The target was single-stranded DNA-binding protein from Bacteroidales.

Target sequence: MLSCEIIGFLGSDAKKTEKGCSFNVSHKYREKGTDKTLWVSCFLNYETKIMDFLKTGTPVYVNGDITISTYSRETGEVVPTVTMSVRKIELLPNKNKE

Starting minibinder sequence: GRVEVSEANPYAVDAIVYDDNGRVISVGLMPPDVDDGAVELMVRRMAENLREENGVELSDADIRRMMDGMRELARRLRQ

Here is the predicted structure of the unmutated complex.
């Protein structure tokens, strides 16, 4: 089990699930001079008040265990998926004022 | 356990924690354009999780080195 700590941004509003919510977190990085995005599918399987604030663009810290899996598109393309079972989540300070 | 701020990845700010056998047990990732507050949060949470999950106690000096190293790497990547 690989424990990972990620700071990133939500790609869309979190979606309610039976036990909590799910959301995608973007981690931006550069590779060979090109900006790239790693998408991590996060599953939060407990209730927390932070869920009310998980909107598109929200900066978050997440900690949890990473699993890499695959799925097939309808075209037959196999796509890797990075998934996190979230253990801890925190909102980052939203200092966008000068 | 040992904590290193990775200087081998020129494209992201990260910190890698190894156990006594040299195995990676934790990785912290953040984009280079985060502010110092985000760096501090990441470092403090990694230290907390290492204690709770792995029994690893980082000294104040280790925490300072990790914080300073991640801030310096982020500054270089933004240039």
């Amino acid at each position: 089990m690989l424990s990972c700590e990620i700071i990133g941004f939500l790609g869309s509003d979190a979606k309610k699930t039976e036990k909590g919510c799910s959301f995608n977190v973007s981690h931006k990085y550069r590779e060979k001079g090109t900006d790239k995005t790693l998408w991590v599918s996060c599953f939060l399987n407990y209730e927390t008040k932070i869920m009310d604030f998980l909107k598109t663009g929200t900066p978050v810290y997440v900690n949890g265990d990473i699993t890499i899996s695959t799925y097939s598109r309808e075209t037959g393309e196999v796509v890797p998926t990075v998934t996190m079972s979230v253990r801890k989540i925190e909102l980052l300070p939203n200092k966008n004022k000068e | 356990g040992r904590v290193e701020v990775s200087e081998a990845n020129p494209y992201a700010v990260d910190a890698i924690v190894y156990d006594d056998n040299g195995r990676v047990i934790s990785v912290g990732l953040m984009p280079p354009d985060v502010d110092d507050g985000a760096v501090e949060l990441m470092v403090r949470r990694m230290a907390e999780n290492l204690r709770e999950e792995n029994g690893v106690e980082l000294s104040d000096a280790d925490i300072r080195r990790m914080m300073d190293g991640m801030r310096e790497l982020a500054r270089r990547l933004r240039q």

All structures and changes in binding described here came from a model's predictions for each variant, and none was measured.

The first candidate changed M to K at position 42, in the binder's first helix, where the methionine lay against target E5, I6 and I7. Computed binding went down, and the starting design remained the parent. The model could not place the variant reliably. Lysine probably suited the partly nonpolar patch poorly, despite the nearby glutamate.

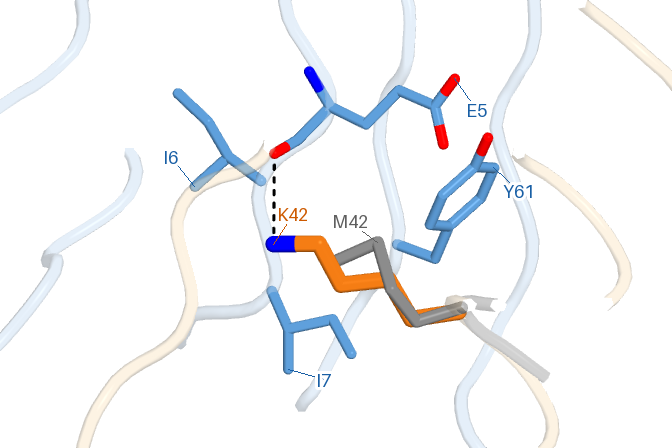
M to K at position 42 beside target E5, I6, I7 and Y61, with the old side chain gray, the new one orange and target residues blue. Each close-up shows one of several predicted models, with close polar atoms joined by dashes; the text follows the consensus of the predictions, so the two can differ.

Candidate 2 combined G to D at position 28 with L to F at position 29, both in the binder's third strand. G28 only grazed target E5, while L29 made backbone hydrogen bonds to target E5 and I7 and rested on target H27. The pair was a poorer predicted binder and was dropped. No dependable complex emerged. An acid near E5 or a bulky ring could each have disturbed the strand pairing.

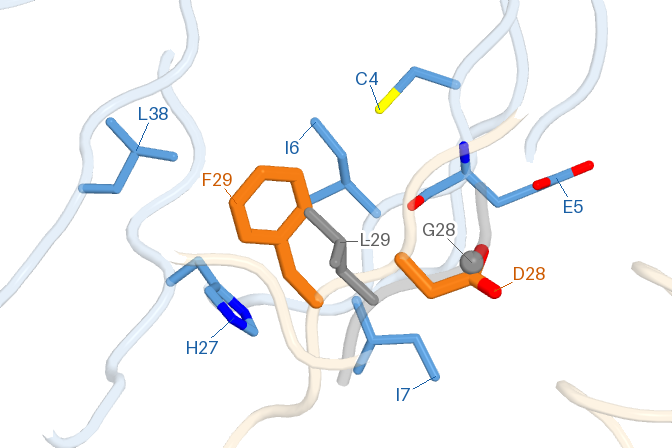
G to D at position 28 and L to F at position 29, with target C4, E5, I6, I7, H27 and L38.

Candidate 3 changed the same strand-pairing leucine alone, L to I at position 29. Predicted affinity increased greatly, and this became the parent. Isoleucine kept the leucine's contacts. Elsewhere, binder Y11 gained a hydrogen bond to target R30 and binder A38 met target L92, while binder E53 stopped packing against target R87. The local contacts did not explain the gain, although β-branched residues favor strands and isoleucine may have steadied this one.

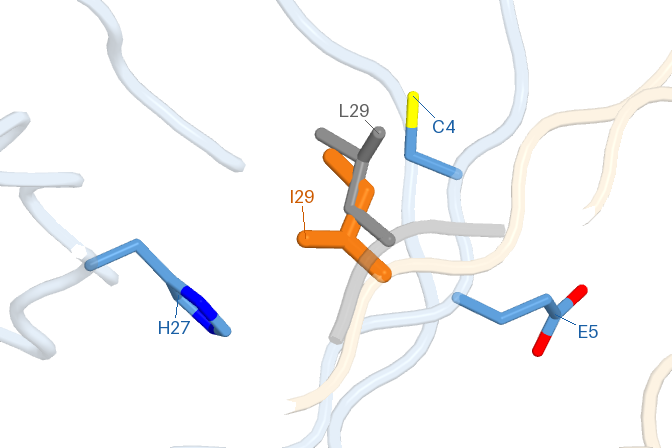
L to I at position 29, near target C4, E5 and H27.

Candidate 4 carried two helix substitutions, A to G at position 38 and M to F at position 46. The alanine had touched target L92, and the methionine target E5. The modelled interface deteriorated sharply, and neither was kept. The binding mode became uncertain. Glycine may have loosened the helix, or the rigid ring may have fitted badly where methionine could bend.

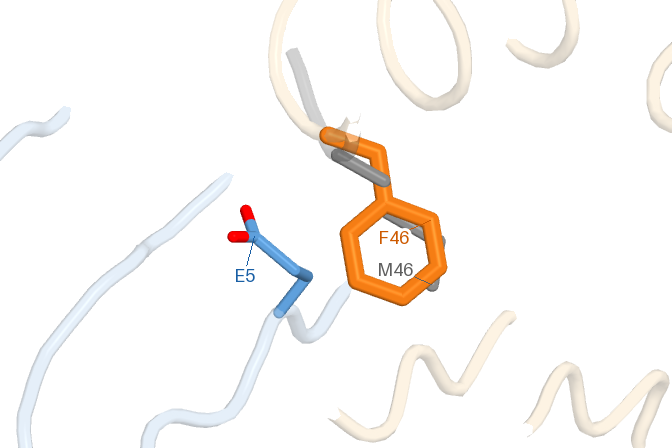
M to F at position 46, beside target E5.

In candidate 5, N to V at position 49 replaced a helix residue that hydrogen-bonded to target E5, Y61 and K88. Computed binding fell steeply, so the parent stood. The variant had no trustworthy placement, probably because valine's side chain could neither donate nor accept the hydrogen bonds linking this polar cluster.

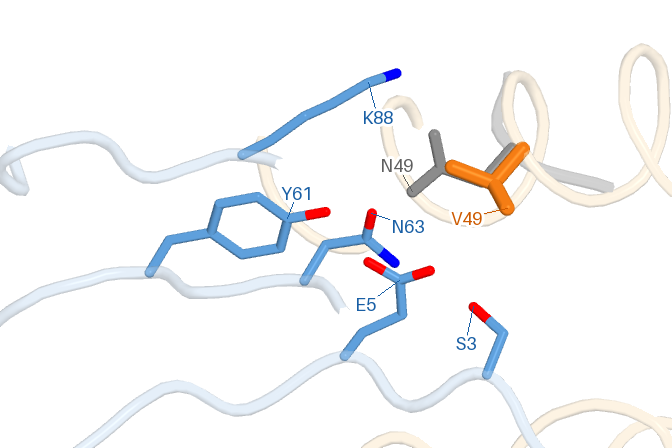
N to V at position 49, overlaid on the parent's pose, with target S3, E5, Y61, N63 and K88.

Candidate 6 paired V to N at position 27 with G to K at position 28. The valine's backbone was hydrogen-bonded to target E5, which the glycine scarcely reached. Predicted affinity decreased greatly, and the pair was set aside. No convincing arrangement was found. Asparagine is a weaker strand former than valine, and position 28 may have lacked room for a side chain, but the effects could not be separated.

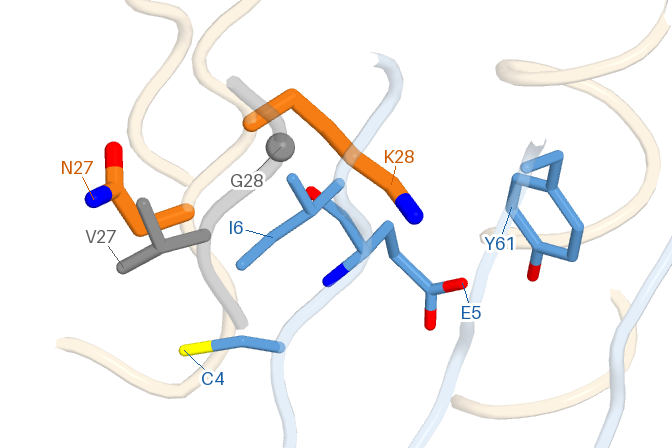
V to N at position 27 and G to K at position 28, overlaid on the parent's pose, with target C4, E5, I6 and Y61.

Candidate 7 introduced M to N at position 30, a strand residue that leaned on target I7. This was predicted to be very harmful and was not retained. The model left the docking unresolved. A short polar amide was presumably a poor replacement for methionine against isoleucine's hydrocarbon surface.

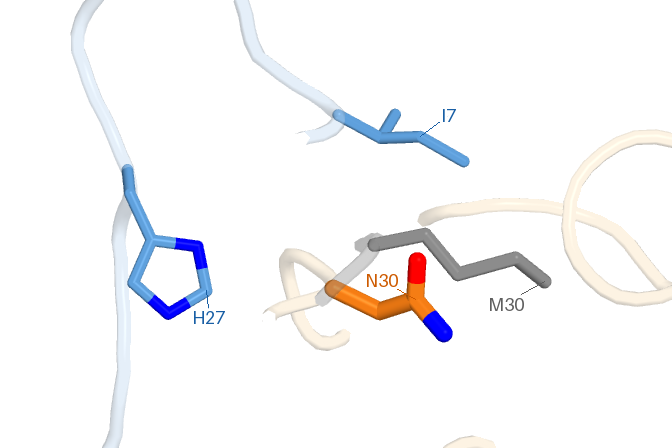
M to N at position 30, with target I7 and H27.

Candidate 8 changed D to Y at position 35, in the binder loop before the helix, where the aspartate made only glancing contact with target K95. The modelled interface improved, and the candidate became the parent. Tyrosine lay against target L92, P93 and K95, while binder A38 lost its contact with L92. The broad ring probably covered nonpolar surface that aspartate had left unused.

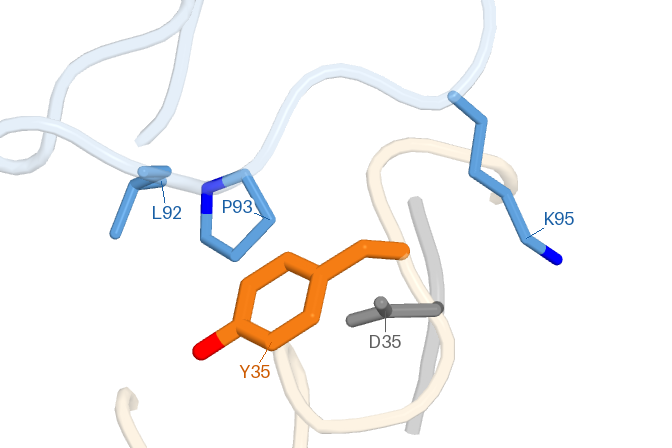
D to Y at position 35, beside target L92, P93 and K95.

Candidate 9 joined V to F at position 27 with P to D at position 31. The valine paired through its backbone with target E5, and the proline, just beyond the strand, sat on target I7. The result was a much poorer predicted binder and was discarded. F27 reached target L2, C4 and I66 and bonded through its backbone to target S3 and E5. D31 made a backbone hydrogen bond to target I7 and touched target F9. However, the binder shifted, separating its L41 from target Y61 and its M42 from target I6, which may have outweighed the new contacts.

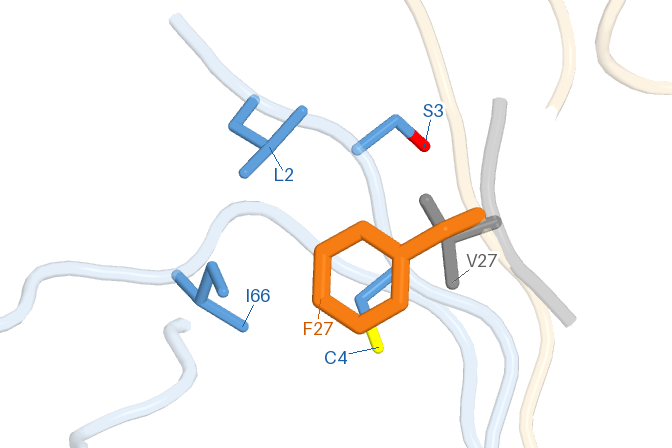
V to F at position 27, with target L2, S3, C4 and I66.

Candidate 10 made A to S at position 12 and L to Y at position 41. The loop alanine brushed target H27, and the helix leucine packed against target Y61 and L92. Computed binding went up, and both substitutions passed into the new parent. S12 remained marginal, whereas Y41 kept the leucine's contacts and added packing and a hydrogen bond with target E90. Binder I25 and V27 gained backbone bonds to target S3, although binder V34 left target F9 and binder R45 approached the like-charged target K88. A ring with a polar tip plausibly suited this mixed surface, but neither substitution was tested alone.

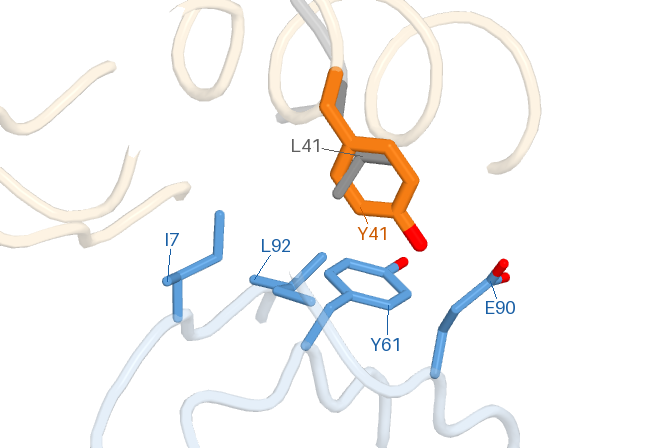
L to Y at position 41, among target I7, Y61, E90 and L92.

Candidate 11 carried only V to F at position 27, whose backbone now paired with target S3 and E5. Predicted affinity was essentially unchanged, and the parent was kept. Phenylalanine preserved those bonds and added contacts with target L2, C4 and I66, suggesting that the backbone mattered more here than extra packing.

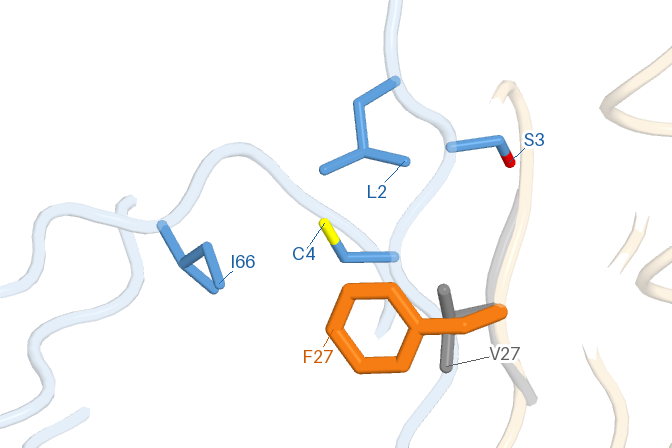
V to F at position 27, near target L2, S3, C4 and I66.

Candidate 12 isolated P to D at position 31, removing the proline that rested on target I7. The modelled interface deteriorated severely, leaving the parent in place. D31 again bonded to the I7 backbone and touched target F9, as binder V34 now also did. Hydrogen bonds were lost from binder I25, V34 and Y41 to target S3, K95 and E90, respectively. Proline's rigid, nonpolar ring probably held the loop in a useful shape, and its loss could account for candidate 9.

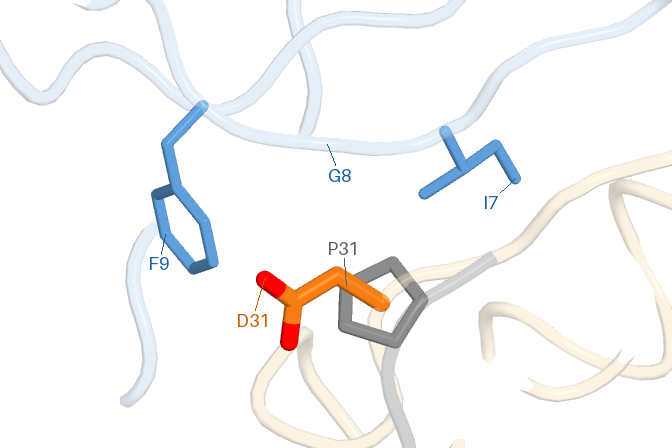
P to D at position 31, with target I7, G8 and F9.

Candidate 13 combined P to E at position 31 with V to P at position 34. Both original loop residues contacted target I7, and the valine also made a backbone hydrogen bond to target K95. Computed binding dropped heavily, and neither substitution was carried forward. No reliable pose was obtained. Glutamate may have shared aspartate's drawbacks, while proline lacks a backbone NH and could have distorted the loop.

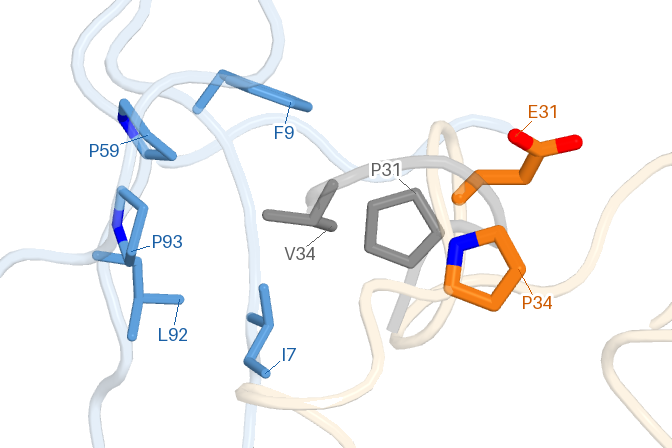
P to E at position 31 and V to P at position 34, overlaid on the parent's pose, with target I7, F9, P59, L92 and P93.

Candidate 14 changed V to E at position 34, the same loop residue bridging target I7 and K95. It was a far poorer predicted binder and was rejected. Its position on the target was uncertain, most likely because a carboxylate was unwelcome where valine had covered I7.

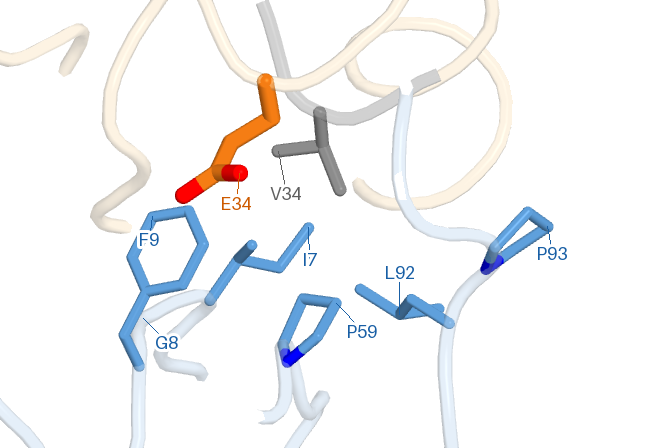
V to E at position 34, with target I7, G8, F9, P59, L92 and P93.

Candidate 15 applied V to F at position 27 and P to D at position 31 to the current parent, in which the valine paired with target S3 and E5 and the proline touched target I7. Predicted affinity decreased steeply, and the parent was retained. F27 kept only its backbone bonds, while D31 bonded to I7 and, along with binder V34, met target F9. Binder I25 lost its bond to target S3, and binder Y11 and N49 lost packing against target R30 and E5, respectively. The single substitutions pointed to D31 as the cause.

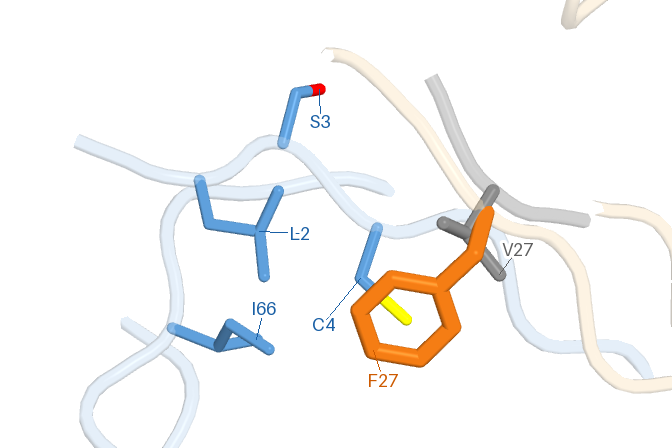
V to F at position 27, alongside target L2, S3, C4 and I66.

Candidate 16 changed N to S at position 9, in an early binder loop. The asparagine hydrogen-bonded to target H27 and the backbone of target K28, and lay against target Y29. The substitution was predicted to be harmful and was not adopted. Serine only skimmed K28 and Y29, apparently too short to maintain the hydrogen bonds.

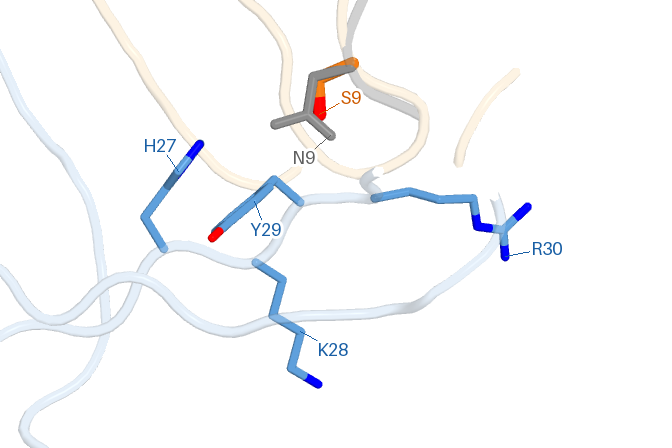
N to S at position 9, with target H27, K28, Y29 and R30.

The best design overall was candidate 10, a far better predicted binder than the start, with a confidently modelled interface. It carried A to S at position 12, L to I at position 29, D to Y at position 35 and L to Y at position 41.

Final sequence: GRVEVSEANPYSVDAIVYDDNGRVISVGIMPPDVYDGAVEYMVRRMAENLREENGVELSDADIRRMMDGMRELARRLRQ

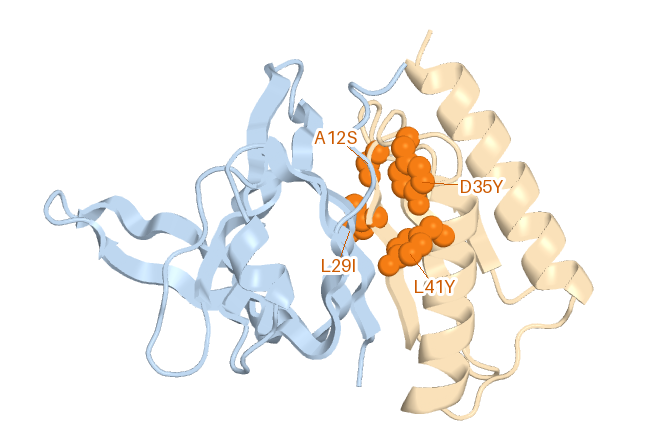
The final complex, with the target pale blue, the binder pale orange and side chains that differ from the start as orange spheres.

The predictions favored a binder that paired a strand, through positions 25, 27 and 29, with the backbone of target S3, E5 and I7. Isoleucine was preferred to leucine at 29, and valine or phenylalanine served at 27. Around target I7, they favored the nonpolar binder residues M30, P31, V34 and M42. Tyrosine at 35 covered target L92 and P93, and tyrosine at 41, introduced together with S12, reached target Y61 and E90.

The polar parts of the site called for hydrogen-bonding partners: asparagine at 49 for target E5, Y61 and K88, and asparagine at 9 for target H27 and K28. Binder Y11 bonded to target R30 and D35, and binder R45, E52 and E53 formed salt bridges with target E90, K88 and R87, respectively, although these binder positions were never varied. The predictions argued against polar or charged side chains around target I7, against losing the proline at 31, and against shortening N9 or making N49 nonpolar. Replacing G28, A38 or M46 was disfavored only in combination with other substitutions, so their individual requirements remained uncertain.